The site on this ArpU family transcriptional regulator poses a mixed chemical problem. Its helices and loops set greasy and aromatic side chains beside charged and polar ones, so a binder must cover the former without leaving the latter buried and unpaired.

Target: MLLFKEANVDKTASNVKEFLTNDYQKLCAIAGANIKSPAISGLPTAPPAGNSKETQITEVMWARDILRIINQSINACSADSRKILLGKMDFEKDYILQNDLGVSHTKFYSMLRFAYNEFADAFEYRGRPLLKNKADLHIYDQ

Starting nanobody: EVQLVESGGGLVQAGGSLRLSCVASGITVRTSLIAWYRQPPGNERDWVATIYFSRITYADSVKGRFTVSRDNAKNTLYLQMNSLEPEDTATYYCWDVIKDIWGQGTLVTVSS

Predicted complex (target, then binder):
Amino acid sequence: MLLFKEANVDKTASNVKEFLTNDYQKLCAIAGANIKSPAISGLPTAPPAGNSKETQITEVMWARDILRIINQSINACSADSRKILLGKMDFEKDYILQNDLGVSHTKFYSMLRFAYNEFADAFEYRGRPLLKNKADLHIYDQ
Amino acid sequence: EVQLVESGGGLVQAGGSLRLSCVASGITVRTSLIAWYRQPPGNERDWVATIYFSRITYADSVKGRFTVSRDNAKNTLYLQMNSLEPEDTATYYCWDVIKDIWGQGTLVTVSS
């Protein structure tokens, strides 16, 4: 009997890792784009078609909001999870993080998996108003 | 209170080098999205480089000549500028992209 759909912890952790590695990079690139374009405001832009100036400004603000939510979600995690997530995003080697935490190899990877799932929970809650269903990084078994 | 303070600007001859610093307070540079921009005299601000965690991207005009680095203990970003050209003359700014906060800038003048 399945009253509630349960997330797959391992697949969820993998999805969060991909999100924080690849999507975060894309968001940072978008958010860092130059918004100076108001100084070239004379563009005879039709309504948003492709990469119009208005579309670019909206996309930059959208990316900045998501990055803020990601930071808030990391900060909402437990202290050990926070250390792990920040280290992984900085591409610190796992053995360095493990040694800093003072835990066994097995415990470290258990903590890493937990950290990614904790982030998924926090990000879903905080991201839902902006991203709706896309804020849910959990992966469910079929 | 969030503050970004640039320093290290000055006069340098073409082909020379300078290292700029961006000291942050009220934020942690490690977890911030920070960009270097420059504003040549009489012109708009131009993107130079962006750093987020250990990933750094550069404008084509500065690739290979400029290097960004971060010192987490000092909460400071650096912009190492080598092989400077007169076209690099500008006021250089660091910018917290997420909080939309700019430093005051530091002037770099490259003479021929």

Numbering runs sequentially along each chain, not by an antibody scheme. All structures and binding outcomes here are predictions, with no measured affinities behind them. Each candidate is built on and compared with the reference, the best design so far.

## Candidate 1: R30G, R55S

Binder R30 (CDR1) lies against target L86 and D90 and forms salt bridges with D90 and E92. Binder R55 (CDR2) hydrogen-bonds to target Q25 and rests on F91. True or false: these edits weaken predicted binding.

Result: True, and greatly. No reliable pose emerges. Losing two long side chains probably removes too much contact, though their shares cannot be separated.

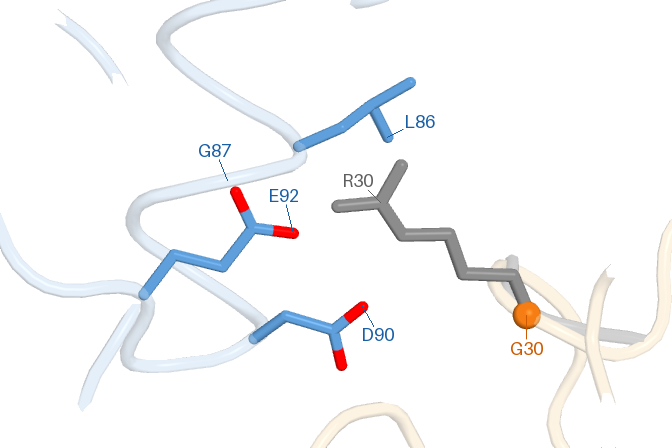
R30G overlaid on the reference pose near target L86, D90 and E92, with the old side chain gray, the new orange and the target blue. These views use one predicted model apiece and draw its polar contacts as dashes; the text counts only contacts that most of the models share.

## Candidate 2: F53M, S54T

In CDR2, F53 nestles among target Y24, L86, M89 and D90, while S54 hydrogen-bonds to D90. What is the net effect on predicted binding?

Result: A large loss, with no dependable placement. Methionine may fill the pocket less well than a ring, or branched threonine may strain the loop.

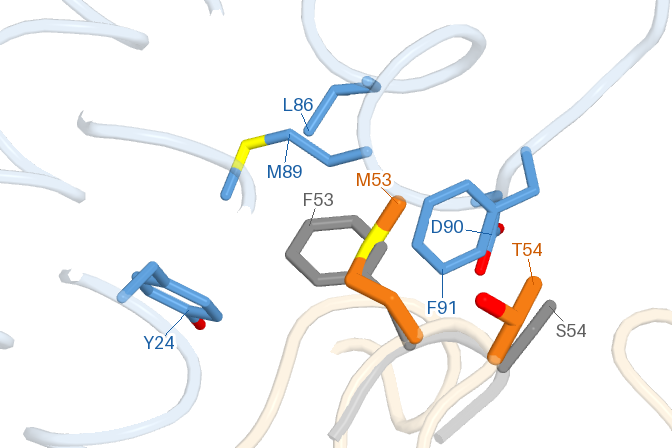
F53M and S54T overlaid on the reference pose near target Y24, M89 and D90.

## Candidate 3: T31R, S54P

Binder T31 (CDR1) grazes target Y24, N71 and L86, and S54 bonds to target D90. Briefly: these edits and predicted binding?

Result: They impair it, leaving the pose uncertain. Arginine may be too bulky here, and proline restricts the backbone.

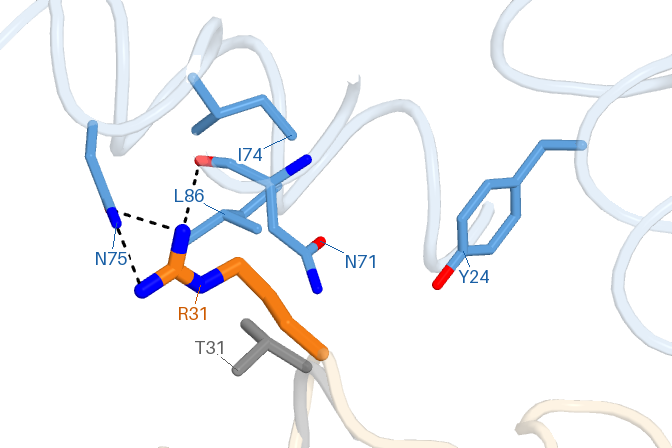
T31R near target Y24, N71 and L86.

## Candidate 4: R55Y

Binder R55 reaches target Q25 and F91. Were it tyrosine, how would the binder be expected to fare?

Result: Likely worse than the reference, without a settled pose. This lone edit suggests that a rigid ring cannot replace arginine's flexible reach.

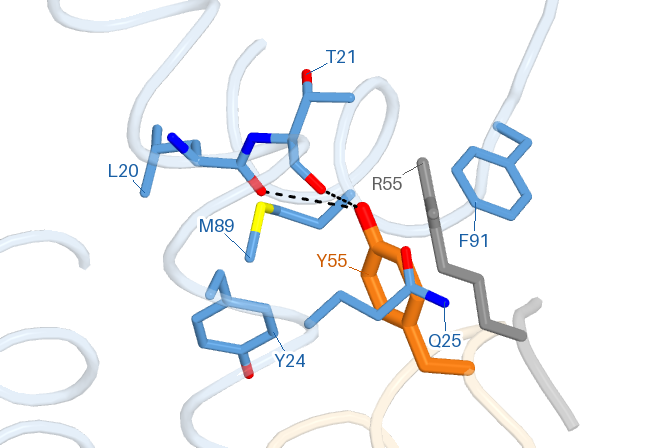
R55Y near target Q25 and F91.

## Candidate 5: T28N, R55S

Binder T28 (CDR1) has no lasting target contact, while R55 meets target Q25 and F91. True or false: these edits lower predicted affinity.

Result: True. The complex is poorly defined. Serine's short reach is the likelier cause, as position 55 has already proved sensitive.

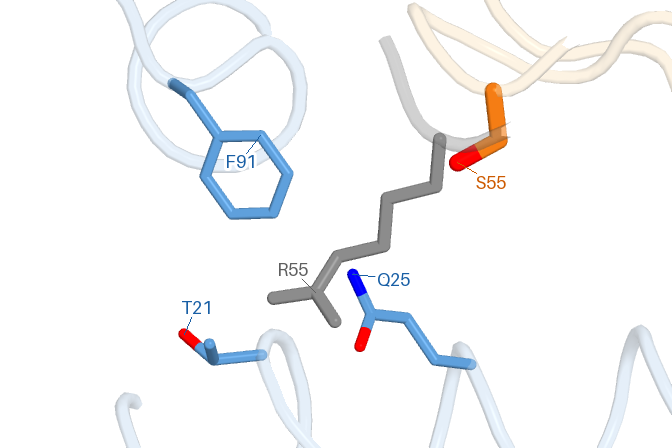
R55S near target T21, Q25 and F91.

## Candidate 6: F53Y

Binder F53 sits among target Y24, L86, M89 and D90. What net change in binding is predicted when it gains a hydroxyl?

Result: A large loss, with no trustworthy pose. The hydroxyl may be hard to accommodate in this particular background, but no contacts are available to confirm that.

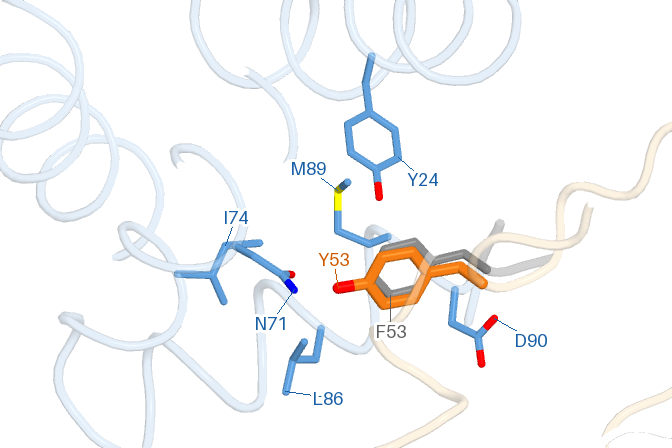
F53Y near target Y24, L86, M89 and D90.

## Candidate 7: L33E, D100Y

Binder L33 (CDR1) leans on target C28, and D100 (CDR3) brushes target R64. Briefly: these edits and computed binding?

Result: They impair it severely, and placement becomes unreliable. Burying a charge against a nonpolar patch is a plausible cause, though D100Y may contribute.

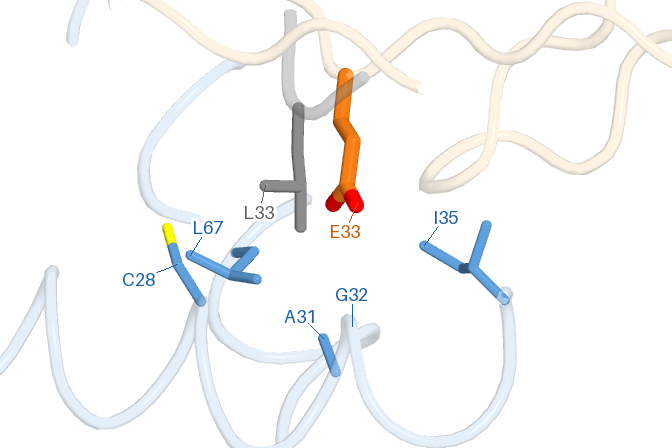
L33E near target C28, A31 and G32.

## Candidate 8: F53Y, R55K

Binder F53 occupies the pocket by target Y24 and M89, and R55 contacts target Q25 and F91. With both edits, how would the binder be expected to fare?

Result: Likely far worse than the reference, with no clear pose. F53Y alone already does this, so little is learned about lysine.

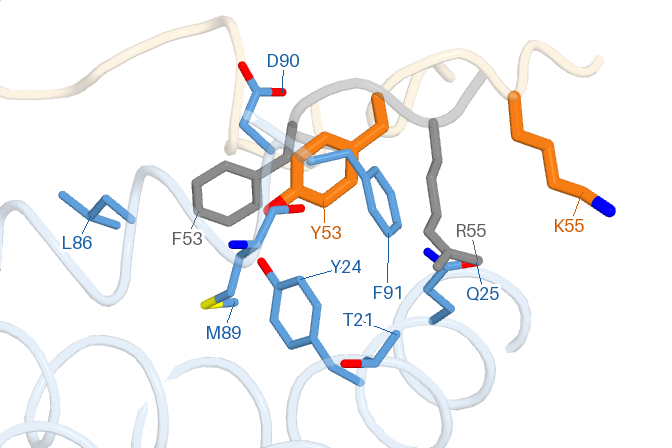
F53Y and R55K near target Y24, Q25, M89 and F91.

## Candidate 9: T28N, K99N

Neither binder T28 nor K99 (CDR3) holds a steady contact with the target. True or false: these edits weaken predicted binding.

Result: False, it strengthens, and this becomes the reference. N28 stays clear of the target, and N99 grazes target R68. Backbone hydrogen bonds appear between binder T31 and target N71, and between binder I98 and target R68. Removing a positive charge near R68 may let CDR3 settle, though neither edit is tested alone.

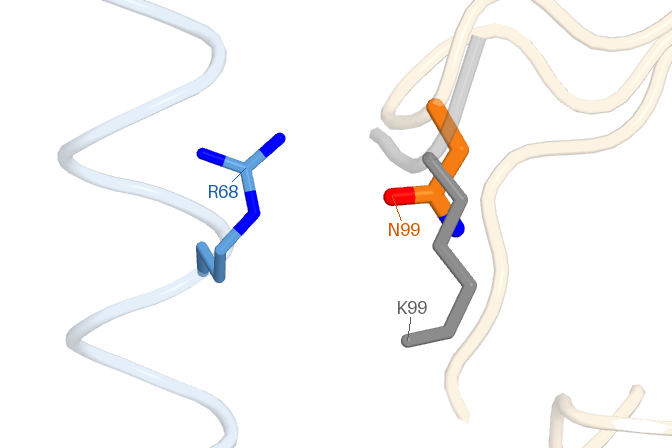
K99N beside target R68.

## Candidate 10: R55K, N99R

Binder R55 now rests on target F91, and N99 lightly touches target R68. What is the net effect on modelled binding?

Result: A net loss. K55 loses steady contact, and R99 only skims target R68 and N71. The pose shifts, costing binder Y52 its packing on target Y24 and binder S54 its backbone bond to target D90. Lysine's shorter reach or renewed repulsion near R68 could be responsible.

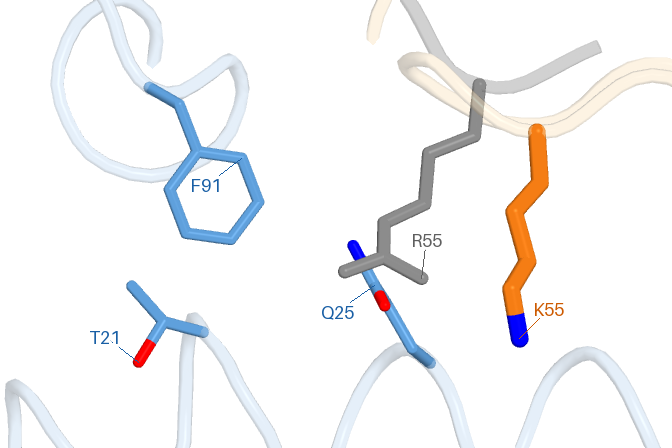
R55K near target Q25 and F91.

## Candidate 11: F53A, W95D

Binder F53 fills its pocket by target Y24, L86, M89 and D90, while W95 (CDR3) brushes target I35 and R64. Briefly: these edits and predicted binding?

Result: They impair it. A53 makes only glancing contact, and D95 none that lasts. The binder shifts, bringing its T31 against target Y24 and M89, which apparently cannot make up for two lost rings.

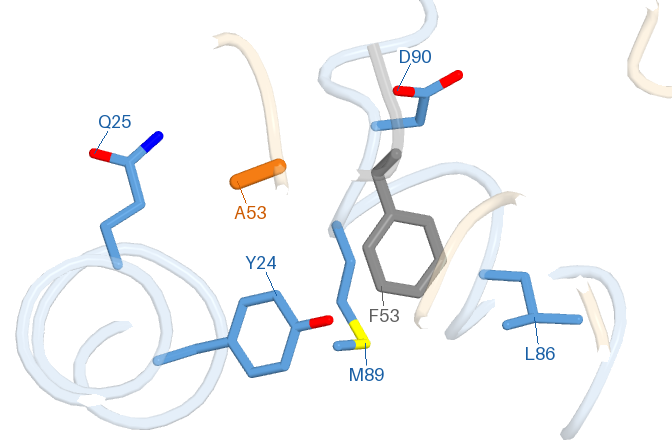
F53A near target Y24, L86, M89 and D90.

## Candidate 12: I98V, D100S

In CDR3, I98 lies on target L67 and makes a backbone bond with R68, while D100 grazes target R64. How would a binder with these edits be expected to fare?

Result: Likely worse than the reference. V98 keeps those contacts and adds packing on target R64 and R68, while S100 loses touch. The contacts do not clearly explain the decline, though D100's charge may have helped near R64.

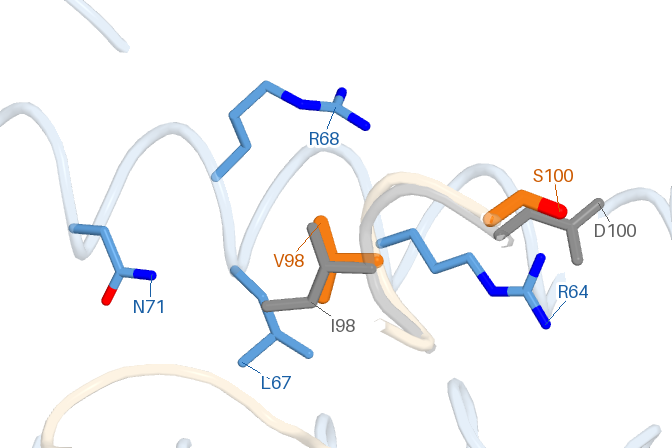
I98V and D100S near target R64, L67 and R68.

## Candidate 13: F53Y

Binder F53 still contacts target Y24, L86, M89 and D90, now in a design carrying T28N and K99N. True or false: this edit weakens predicted binding.

Result: False, it strengthens, and Y53 is carried forward. Its packing partners are unchanged, so they do not explain the gain. The reversal from candidate 6 suggests that the hydroxyl's value depends on how the rest of the binder sits.

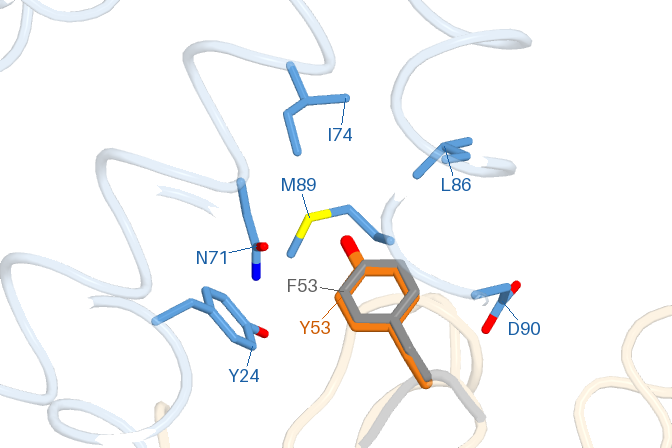
F53Y near target Y24, L86, M89 and D90.

## Candidate 14: R30M, S54L

Binder R30 touches target L86 and pairs with D90 and E92, while S54 hydrogen-bonds to target D90. What net effect on binding is predicted?

Result: A net gain, and both edits join the reference. M30 lies across target L86, M89 and D90, and L54 meets target F91. In a shifted pose, binder T31 packs on target Y24 and hydrogen-bonds to it and N71, while binder Y52 leaves Y24 and Y53 leaves L86. Together, the new nonpolar contacts seem to outweigh the lost polar ones.

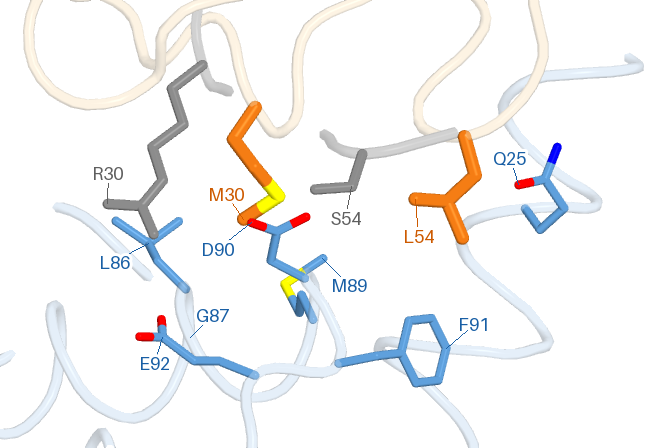
R30M and S54L near target L86, M89, D90 and F91.

## Candidate 15: L33P, R55S

Binder L33 covers target C28 and A31, and R55 rests against target Q25. Briefly: these edits and expected binding?

Result: They impair it sharply, and no credible pose remains. Proline may distort CDR1, and serine again shortens position 55.

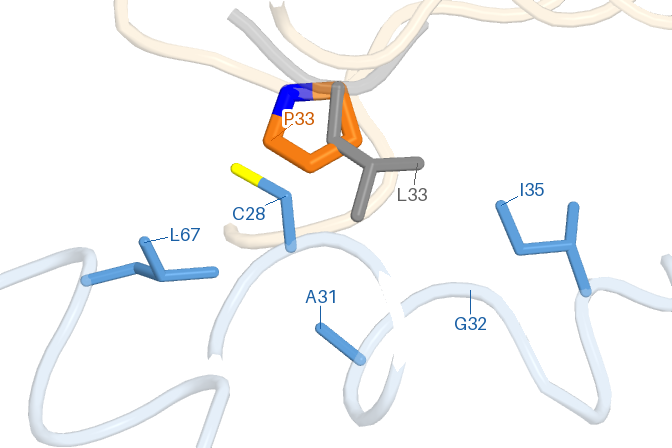
L33P near target C28, A31 and G32.

## Candidate 16: R55H, A59V

Binder R55 contacts target Q25, while A59 (CDR2) makes no steady contact. With these edits, how would the binder be expected to fare?

Result: Likely far worse than the reference. H55 hydrogen-bonds to target Q25, and V59 stays off the target. However, binder T31, L33 and W47 lose their packing on target Y24, C28 and S37, respectively. One new bond at the edited site apparently does not offset looser packing elsewhere.

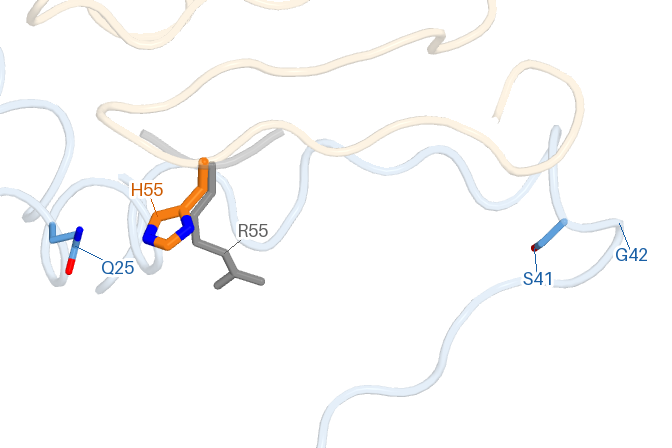
R55H near target Q25, S41 and G42.

## The overall best

Candidate 14 carries T28N, R30M, F53Y, S54L and K99N. It is predicted to bind far better than the start, with a confidently modelled interface.

Final sequence: EVQLVESGGGLVQAGGSLRLSCVASGINVMTSLIAWYRQPPGNERDWVATIYYLRITYADSVKGRFTVSRDNAKNTLYLQMNSLEPEDTATYYCWDVINDIWGQGTLVTVSS

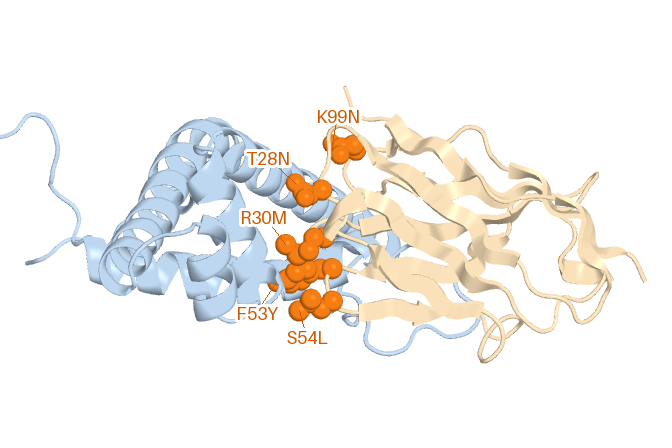
The final complex, with the target pale blue, the binder pale orange and the changed side chains as orange spheres.

## What this target wants

The predictions favor nonpolar cover for target L86, M89 and F91, supplied by binder M30 and L54. They favor an aromatic ring at binder 53, where the final tyrosine packs on target Y24, Q25, C28 and M89 and hydrogen-bonds to the M89 backbone. Target D90 keeps polar partners in the framework's R70 and N72.

Elsewhere, small polar T31 serves target Y24 and N71, and greasy L33 covers target C28 and A31. Binder W47 and Y52 lie along the stretch from target G32 to L43, while V97 and I98 meet the helix bearing target R64, L67 and R68.

Arginine is favored at binder 55, since every candidate replacing it fares worse. With less certainty, because the edits come in pairs, the predictions discourage positive charge at 99, charge or proline at 33, and small side chains at 30 and 53. As F53Y shows, an edit that loses in one background can be worth retesting in another.